The target is an HTH arsR-type domain-containing protein from Bacteria, in this sequence: MAYEGKVLTALADPTRRAIFEKLAKGRSSVADVARSLPVSQPAISQHLKVLKEAGLVTDEPQGQRRIYSIDPAGLGPLRQWLDRFWEDQLAAFKALADSDEASGTEPREPER
The binder is a 65-residue minibinder, and its starting sequence is: MSRKKELLRRLVYLMEEVKEILKQGKNLAKIIAVAIKIKEWQANGLDEEQMEEVIEEFEKIIKSA

Predicted structure:
Amino acid sequence: MAYEGKVLTALADPTRRAIFEKLAKGRSSVADVARSLPVSQPAISQHLKVLKEAGLVTDEPQGQRRIYSIDPAGLGPLRQWLDRFWEDQLAAFKALADSDEASGTEPREPER
Amino acid sequence: MSRKKELLRRLVYLMEEVKEILKQGKNLAKIIAVAIKIKEWQANGLDEEQMEEVIEEFEKIIKSA
């Protein structure tokens, strides 16, 4: 699966988006995330694995716990895709709006 | 002005505002969720009902920013 498809698939799930938002506010253990979401710790661990495999989060040991955080290297490609998609979609909607306007408007052309 | 043209102009306006929120790094997950919806619907084009739904989501993103 292409990199873009893997990231979008990982973030299509509302629970994974909630976990991503939690980590955006600060580094967290599985237990920390579980306290803020109505989701079991085993389920949160599986969601974090998916996010990590997509390159969106990273983890490191801290004593006997693992601490998760947003992976800055994964955000770059995601931001690039989103910026490009937004620009392309905005241009498409502008073109459609102009097409409707042009078809209903009698042109006036001052040639000075 | 036709309803479709009105919705398109509204979409353009809101997308410009959401673009600024995106630059600030705010509401990234919510913006992604809407982008996925638009991408899924692009195969058939957005009808007026889908445009209204996207408009509502953009308004929520802007309100919570």
């Amino acid at each position: 699966m292409a990199y873009e498809g893997k990231v979008l698939t990982a973030l299509a799930d509302p629970t994974r988006r909630a976990i991503f938002e939690k980590l955006a506010k600060g580094r967290s253990s599985v237990a920390d995330v579980a306290r803020s979401l109505p989701v079991s710790q085993p389920a949160i661990s599986q969601h974090l694995k998916v996010l990590k495999e997509a390159g969106l989060v990273t983890d490191e040991p801290q004593g006997q716990r693992r601490i998760y955080s947003i992976d800055p290297a994964g955000l770059g490609p995601l931001r690039q895709w989103l910026d490009r998609f937004w620009e392309d979609q905005l241009a498409a909607f502008k073109a459609l709006a102009d097409s409707d306007e042009a078809s209903g408007t009698e042109p006036r052309e001052p040639e000075r | 002005m036709s309803r479709k043209k009105e919705l398109l102009r509204r979409l353009v306006y809101l997308m410009e505002e959401v673009k600024e929120i995106l630059k600030q790094g705010k509401n990234l997950a919510k913006i992604i969720a809407v982008a996925i919806k638009i991408k899924e619907w692009q195969a058939n084009g957005l009808d007026e009902e889908q445009m209204e739904e996207v408009i509502e989501e953009f308004e929520k993103i802007i309100k919570s920013a």

Proteins of the ArsR family are typically DNA-binding repressors that respond to metal ions or other signals. The structures and the effects described here are all computed by a structure prediction model, not measured, and may not reflect real binding.

The modelled site is a helical surface on the target. Its centre is greasy and aromatic, with Trp81, Leu82, Phe85, Trp86, Leu90 and Phe93, and nearby lie Leu8, Leu11 and Phe20. Charge surrounds this centre: Arg17, Arg79 and Lys94 are positive, while Glu21, Asp83, Glu87, Asp98, Asp100 and Glu101 are negative.

The starting binder meets this surface mostly with its first two helices. On helix 1, Leu8, Leu11, Val12 and Met15 run along Phe93 and its neighbours, Lys5 forms a salt bridge with the target's Glu101, and Glu16 forms one with the target's Lys94. On helix 2, Ile32, Ala35, Ile38 and Lys39 cover the stretch around Trp81 and Phe85. Helix 3 adds Phe58, against Trp86. In what follows, each variant is compared with the parent, meaning the best design so far, and a variant becomes the new parent only if it is predicted to be better.

What's the effect of V12W/E16L/L28Q on binding to the target? Negative, by prediction, and plainly so. Val12, midway along helix 1, touches the target's Leu90, Phe93 and Lys94; Trp12 keeps Leu90 and Lys94 but loses Phe93. One helical turn on, Glu16 gives up its salt bridge with Lys94, and Leu16 is left with only Leu90. At the start of helix 2, Leu28 rests on Phe20, whereas Gln28 makes just a faint contact with Arg79. Losing the charge pairing with Lys94 probably hurts, though the three mutations can't be separated. The parent stays as it was.

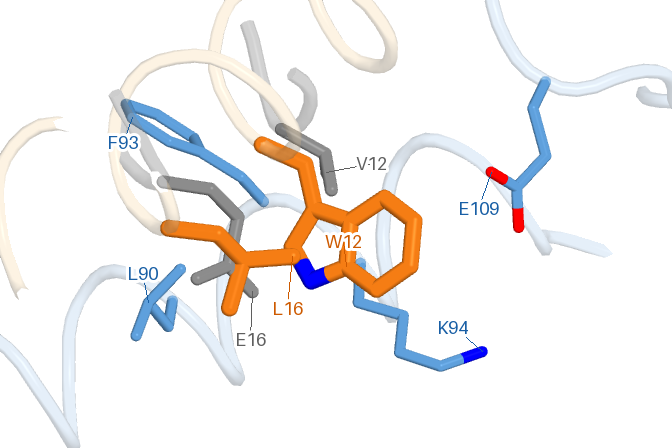
V12W and E16L near the target's Leu90, Phe93 and Lys94, with the old side chains in gray, the new ones in orange and the target's residues in blue. The close-ups each come from a single predicted structure, whose polar contacts are dashed; the text counts only contacts that most of the models share.

Would you kindly tell me whether the L8V/I36D/F58A variant is a gain or a loss for binding, in your view? Seemingly a loss, and a large one in the model. On helix 1, Val8 still reaches everything Leu8 did: the target's Phe93, Leu96 and Ala97. The other two positions change more. Ile36, on helix 2, grazes Leu8, Leu11 and Ala12, while Asp36 has no lasting contact. Phe58, on helix 3, lies against Trp86, and Ala58 is too short to replace it. The likely cost is the greasy surface lost at 36 and 58, in unknown shares. None of these mutations is kept.

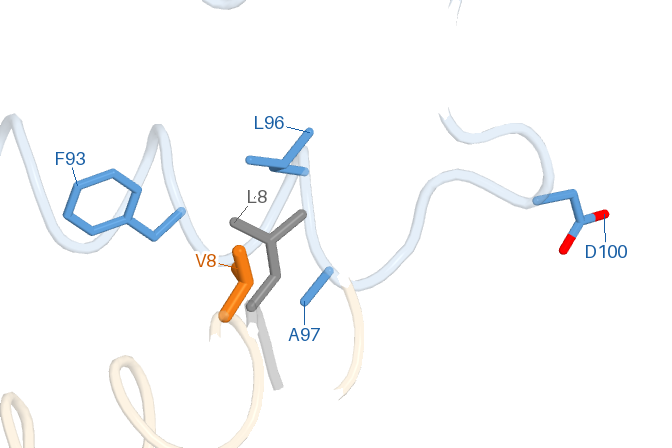
L8V beside the target's Phe93, Leu96 and Ala97.

Is the A33L/K39M/L46M variant predicted to be the better binder here? No, predicted comparable. Ala33, on helix 2, touches the target's Arg17; Leu33 keeps that and adds Phe20 and Glu21. Further along the helix, Met39 holds on to Leu8 and Phe85 but drops Trp81, which Lys39 had covered. In the loop after helix 2, Met46 replaces Leu46 against Phe93 with no change in contact. Elsewhere, the binder's Ile32 loses Leu11 and its Ile38 loses Gln89. Swapping one greasy side chain for another at 46 would be expected to matter little, and the other gains and losses seem to cancel. The parent is unchanged.

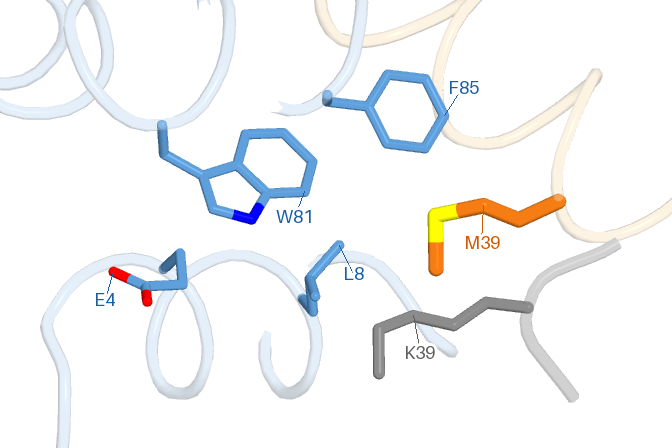
K39M with the target's Leu8, Trp81 and Phe85.

State whether L8W/L28M/A35W is favourable or unfavourable for binding. Unfavourable, strongly so in the prediction. This may look odd, because the new side chains are well occupied. Trp8 keeps Phe93, Leu96 and Ala97; Met28 trades Phe20 for Leu78 and Arg79; and Trp35, in the middle of helix 2, keeps the target's Trp81 and Phe85 while adding Leu8. The damage shows in the neighbours: the binder's Lys39 loses Leu8 and Trp81, and the backbone of its Leu22 no longer hydrogen-bonds to Arg79. Two bulky tryptophans probably crowd a surface that is already full. The parent carries on without them.

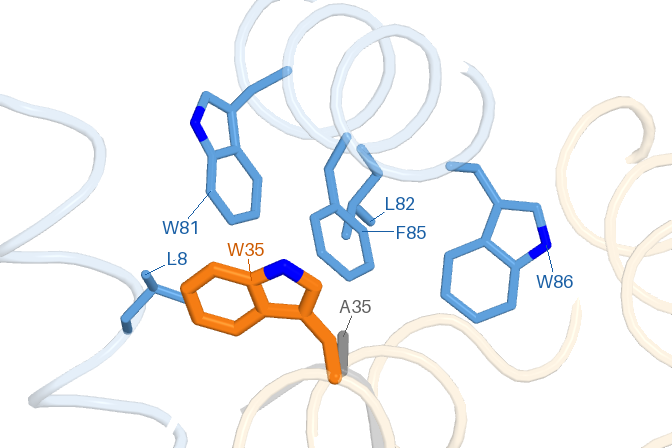
A35W among the target's Leu8, Trp81, Leu82, Phe85 and Trp86.

What's the effect of R9K/L22E/K23N on binding to the target? Negative, as predicted, by a plain margin. Position 9, on helix 1, has no steady contact in this parent, as arginine or as lysine. Leu22, near the end of the same helix, touches the target's Arg79 and Leu82, and its backbone hydrogen-bonds to Arg79. Glu22 keeps Leu82 and gains a hydrogen bond to Trp86, but it loses Arg79 and sits close to Asp83. Next door, Asn23 drops the slight contact Lys23 had with Arg79. Repulsion between Glu22 and Asp83, both negative, is a reasonable suspect. The parent remains in place.

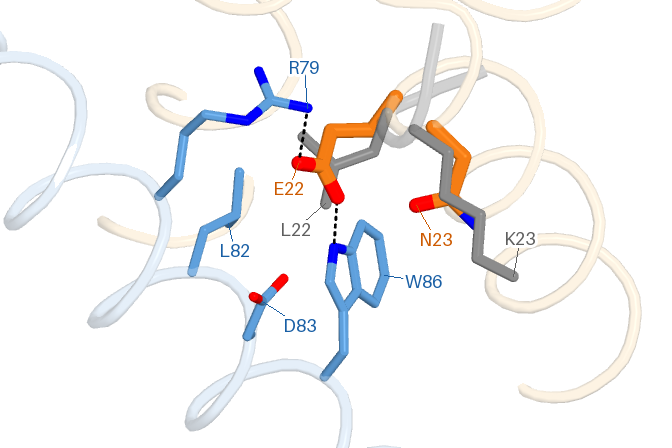
L22E and K23N near the target's Arg79, Leu82, Asp83 and Trp86.

Would you kindly tell me whether the L11K/A29K/L46R variant is a gain or a loss for binding, in your view? Seemingly a loss, and a heavy one by the model's reckoning. Leu11, on helix 1, and Leu46, in the loop, both rest on the target's Phe93. Lys11 hydrogen-bonds to Gln89 instead, and Arg46 finds nothing steady. Ala29, early in helix 2, touches Arg17 and Glu21, but Lys29 touches neither. The whole binder also settles differently on the target, and Glu16 loses its salt bridge with Lys94. Charged side chains are probably poor stand-ins for leucine against Phe93, although the shift makes it hard to blame any one position. The parent is retained.

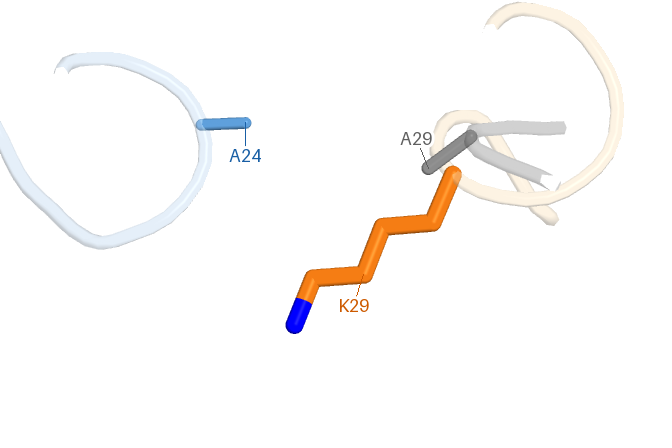
A29K near the target's Ala24, with the old binder laid onto the new pose.

Is the K5Q/L8R/A29V variant predicted to be the better binder here? Yes, predicted better. The contacts alone wouldn't lead you to expect it. Near the start of helix 1, Lys5 loses its salt bridge with the target's Glu101, and Gln5 touches Asp100 instead. Arg8 keeps Leu96 but lets go of Phe93 and Ala97, which Leu8 had covered. On helix 2, Val29 keeps Arg17 and Glu21 and adds Phe20, while the unchanged Lys19 picks up Glu87. The extra greasy contact at 29 may help, but the contacts don't fully explain the gain or say which mutation matters. All three are carried forward in the new parent.

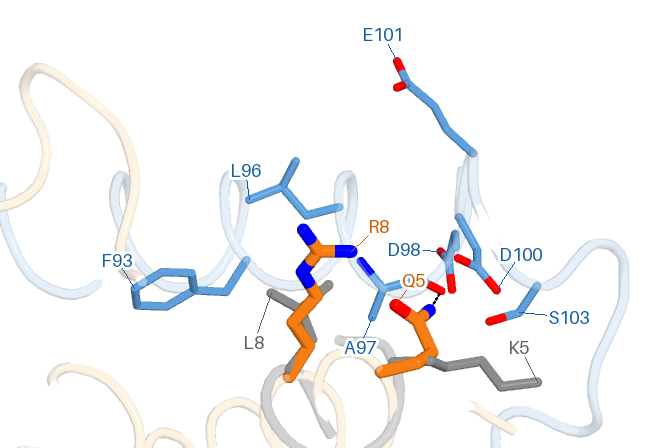
K5Q and L8R with the target's Phe93, Leu96, Ala97, Asp100 and Glu101.

State whether Y13P/V18E/L22V is favourable or unfavourable for binding. Unfavourable, and by a large predicted margin. Tyr13 sits on helix 1 without touching the target, and Pro13 doesn't touch it either. Glu18 stays against Trp86, as Val18 was, and adds a hydrogen bond to it. Val22 keeps Arg79, Leu82 and the backbone hydrogen bond to Arg79, losing only Asp83. Away from the mutations, Lys19 loses Glu87 and Ile32 loses Leu11. Such modest changes hardly account for so large a drop; the likelier culprit is proline, which tends to break a helix when placed inside one. The parent stands.

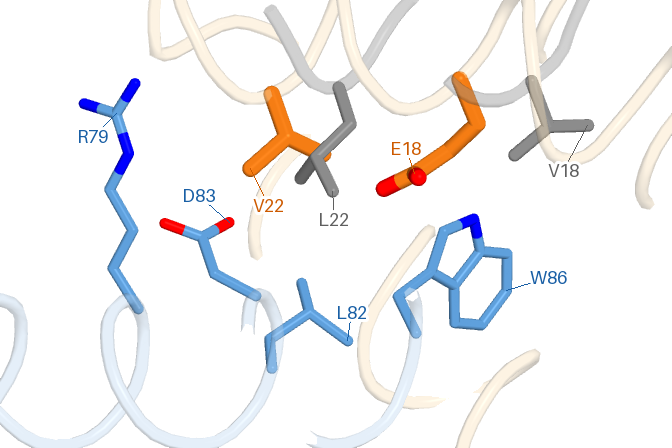
V18E and L22V beside the target's Arg79, Leu82, Asp83 and Trp86.

What's the effect of S2L/V12F/I31F on binding to the target? Negative, with a large predicted drop. Position 2, in the loop before helix 1, has no steady contact before or after. Phe12 keeps the target's Phe93 and Lys94 and adds Leu90. On helix 2, Phe31 holds the same Leu82 and Trp86 as Ile31. So the mutated positions lose nothing, yet their neighbours do: Glu16 loses its salt bridge with Lys94, and Lys19 loses Glu87. The added bulk may be disturbing those charged partners, but the contacts don't settle it. The parent goes on unaltered.

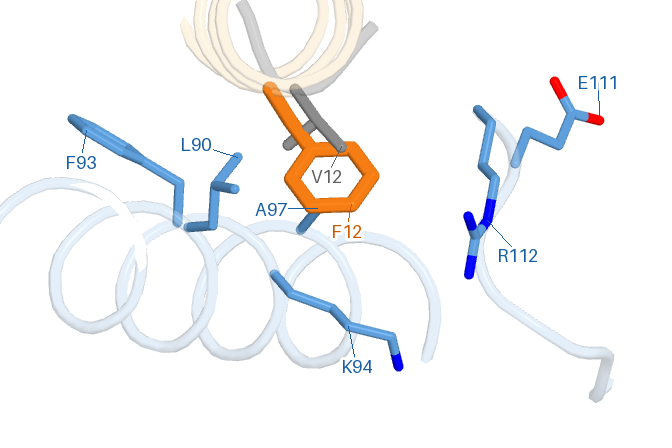
V12F near the target's Leu90, Phe93 and Lys94.

Would you kindly tell me whether the K19R/V29A/A33G variant is a gain or a loss for binding, in your view? Seemingly a gain, and a plain one in the prediction. On helix 1, Arg19 does what Lys19 did, resting on Trp86 and Glu87 with a salt bridge to Glu87. On helix 2, position 29 returns to alanine and keeps only Glu21, giving up Arg17 and Phe20, while Gly33 has just a trace of Ala33's contact with Arg17. In exchange, the binder's Lys30 forms a salt bridge with the target's Glu21, Leu28 reaches Arg79 and Ala43 reaches Phe93. Smaller side chains at 29 and 33 may make room for this, though no single mutation can take the credit. All three join the new parent.

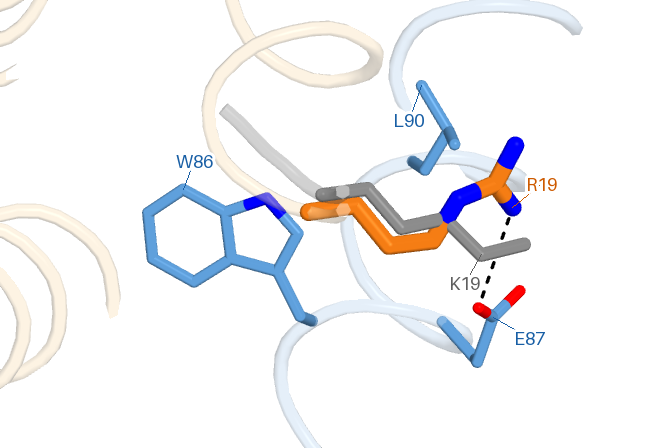
K19R with the target's Trp86, Glu87 and Leu90.

Is the R8L/A35K/Q42H variant predicted to be the better binder here? No, predicted far worse. In this parent, Arg8 forms a salt bridge with the target's Asp100; Leu8 gives that up for Phe93, Leu96 and Ala97. On helix 2, Lys35 keeps Trp81 and Phe85 but loses Trp86, and His42 gains only a slight contact with Gln89. The binder's Lys30 also loses its salt bridge with Glu21, and the backbone of Leu22 loses its hydrogen bond to Arg79. A charged lysine among aromatic rings is a plausible part of the problem. These mutations are dropped.

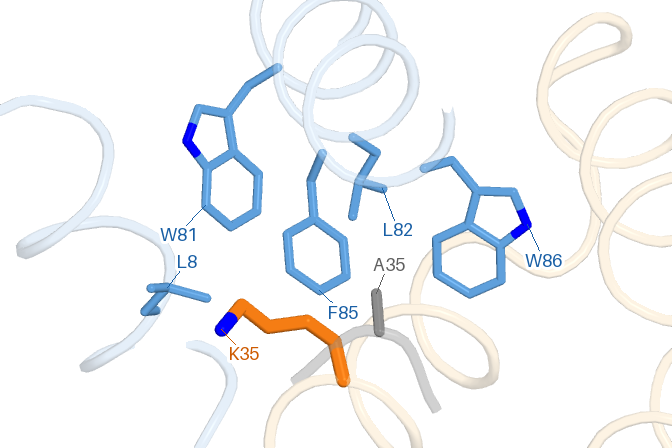
A35K among the target's Leu8, Trp81, Leu82, Phe85 and Trp86.

State whether G33I/A35K/K60E is favourable or unfavourable for binding. Unfavourable, plainly, according to the model. Ile33, on helix 2, gains Phe20 and Glu21, where Gly33 had almost nothing. Lys35 again keeps Trp81 and Phe85 and loses Trp86. Position 60, on helix 3, is away from the target with either residue. Nearby, Lys30 loses its salt bridge with Glu21, and Ile32 loses Leu11. Lysine's charge again looks ill-suited to the aromatic patch, though Ile33 could share the blame. The parent holds.

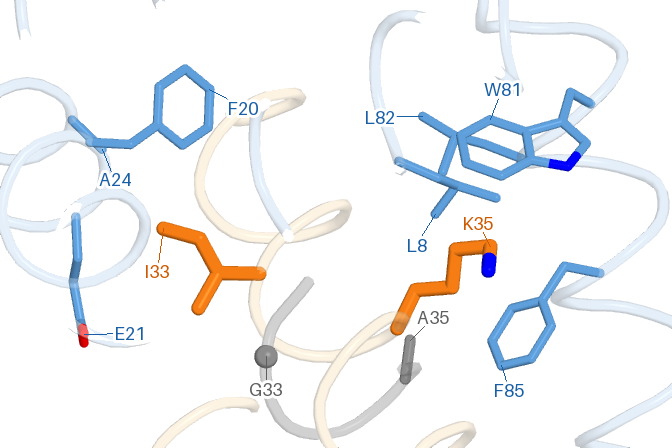
G33I and A35K with the target's Phe20, Glu21, Trp81 and Phe85.

What's the effect of R8K/A35F/L46E on binding to the target? Negative, and strongly so in the model. Lys8 has no steady contact, so Arg8's salt bridge with the target's Asp100 is gone. Phe35 keeps Trp81 and Phe85 but exchanges Trp86 for Leu8. In the loop, Leu46 rests on Phe93, while Glu46 reaches nothing. The binder's Lys30 also loses its salt bridge with Glu21. A negative side chain probably can't replace leucine beside Phe93, but how much each mutation costs is unknown. The parent is kept.

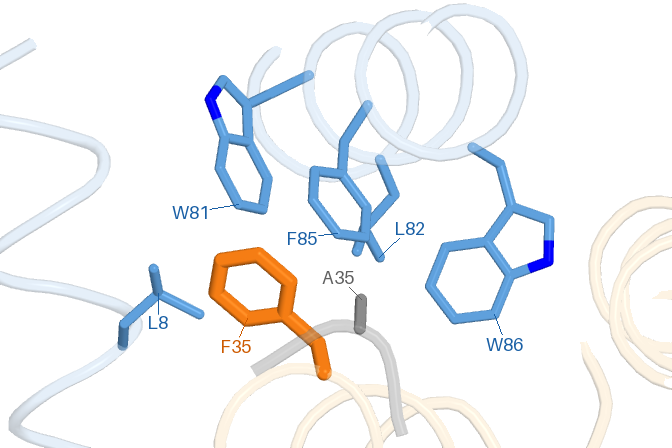
A35F beside the target's Leu8, Trp81, Phe85 and Trp86.

Would you kindly tell me whether the M1Y/Q5N/K30N variant is a gain or a loss for binding, in your view? Seemingly a loss, with a large predicted fall. Position 1 touches nothing, as methionine or as tyrosine. On helix 1, Asn5 keeps Asp100 and swaps Thr105 for Ala97. On helix 2, Asn30 loses the salt bridge that Lys30 made with the target's Glu21. Arg19 loses its own with Glu87, and Arg8 loses contact with Asp100. Uncharged asparagine can't make the pairing Lys30 had, which may be part of the cost. The parent is still the reference.

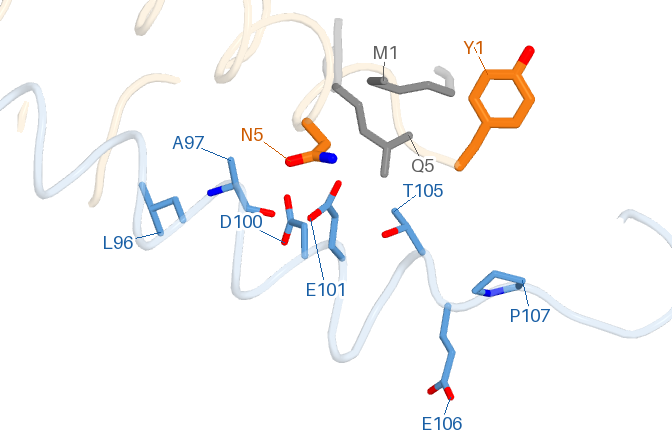
M1Y and Q5N near the target's Ala97, Asp100 and Thr105.

Is the Q5N/V12I/I32F variant predicted to be the better binder here? Yes, predicted better. Asn5 now hydrogen-bonds to the backbone of the target's Ala97 and to Glu101, while touching Ala97 and Asp100. Ile12 keeps the same Phe93 and Lys94 as Val12. The broadest change is on helix 2, where Ile32 met Leu11 and Leu78; Phe32 keeps both and adds Leu8, Trp81 and Leu82. There are costs too: Arg8 loses its salt bridge with Asp100, and Lys30 loses the one with Glu21. A large aromatic side chain suits such a greasy pocket, which may explain much of the gain, but the three mutations arrive together. They all pass into the new parent.

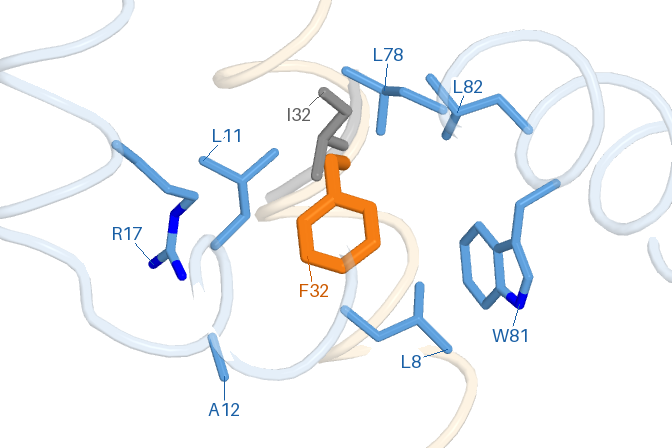
I32F with the target's Leu8, Leu11, Leu78, Trp81 and Leu82.

State whether N5Q/R8L/I12V is favourable or unfavourable for binding. Unfavourable, by a plain predicted margin. Gln5 loses Asn5's hydrogen bonds to Glu101 and to the backbone of Ala97, leaving only faint contacts in that area. Leu8 touches the same Leu96 and Ala97 as Arg8, and Val12 the same Phe93 and Lys94 as Ile12. Around them, Ser2 loses a hydrogen bond to Asp100, and Arg9 loses a salt bridge with Glu101. The weaker polar contacts at this end of helix 1 probably matter, although the mutations aren't tested singly. The parent is undisturbed.

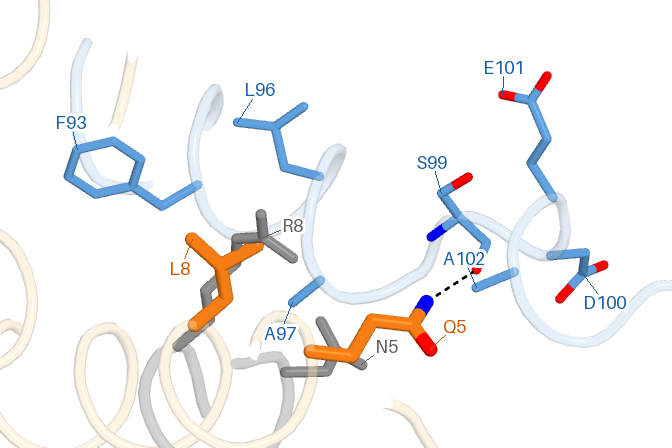
N5Q and R8L near the target's Leu96, Ala97, Asp100 and Glu101.

What's the effect of R8L/A35K/Q42H on binding to the target? Negative, plainly, in the prediction. You have met this trio before, but now the parent has Asn5, Ile12 and Phe32. Leu8 keeps Leu96 and Ala97 and adds Phe93. Lys35 touches the same Trp81 and Phe85 as Ala35, and His42 gains a hydrogen bond to Gln89. Yet Asn5 loses its contacts with Ala97 and Asp100, and Ser2 loses its hydrogen bond to Asp100. Lysine's charge beside the aromatic rings remains a fair suspect. The parent is not replaced.

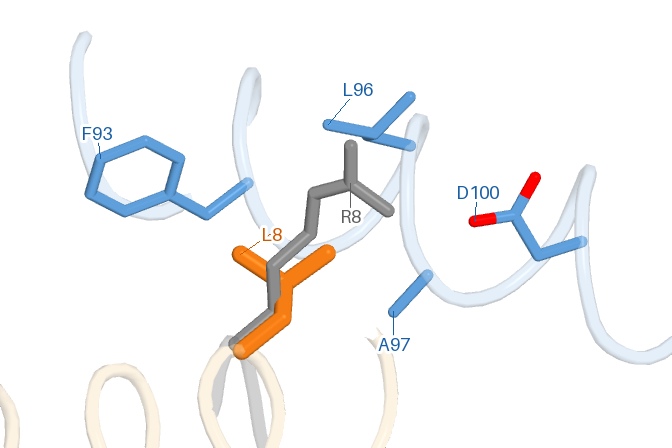
R8L with the target's Phe93, Leu96, Ala97 and Asp100.

The best design overall is therefore the Q5N/V12I/I32F variant, predicted to be far better than the starting binder, from which it differs by K5N, L8R, V12I, K19R, I32F and A33G: MSRKNELRRRLIYLMEEVREILKQGKNLAKIFGVAIKIKEWQANGLDEEQMEEVIEEFEKIIKSA

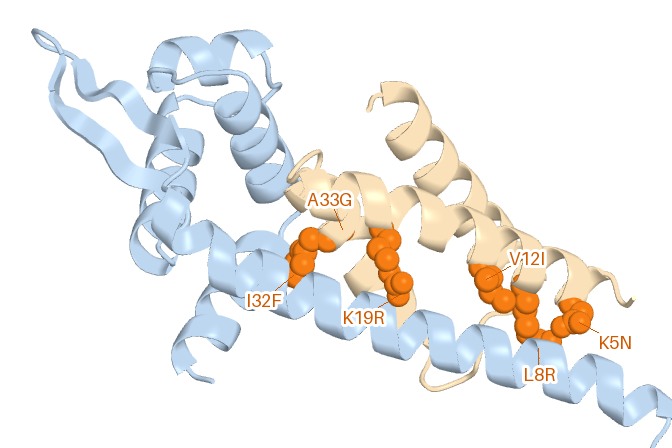
The whole final complex, with the target in pale blue, the binder in pale orange and the side chains that differ from the start as orange spheres.

So what does this target want from a binder? Above all, the predictions favour a greasy core on helices 1 and 2. Position 32 looks best with a large aromatic such as phenylalanine, set among the target's Leu8, Leu11, Leu78, Trp81 and Leu82. Position 35, close by, seems to want a small alanine: tryptophan, phenylalanine and lysine there all appear only in losing variants. At position 12, valine or isoleucine fits beside Phe93 and Lys94, while the variants with tryptophan or phenylalanine lose. Leucine is the safer choice at 11 and 22, as is a greasy residue at 46, where methionine is tolerated but the variants with arginine or glutamate fail. Phenylalanine at 58 is worth keeping against Trp86.

Around that core, the predictions favour matched polar and charged partners. Glu16 suits Lys94, and arginine or lysine at 19 can pair with Glu87. At the acidic end of the site, asparagine at 5 and arginine at 8 belong to the best design, but with some doubt: asparagine at 5 also appears in a losing variant, and arginine's contacts at 8 change from parent to parent. Positions 29 and 33 remain unsettled, since valine and alanine at 29 each arrive with a gain, and glycine at 33 is never tested alone.

What the predictions advise against is extra bulk at 12 or 35, charge facing Phe93 or the Trp81 and Phe85 patch, a negative side chain near Asp83, and proline within helix 1. Because the mutations always came in groups, treat each of these as a lead to test one at a time.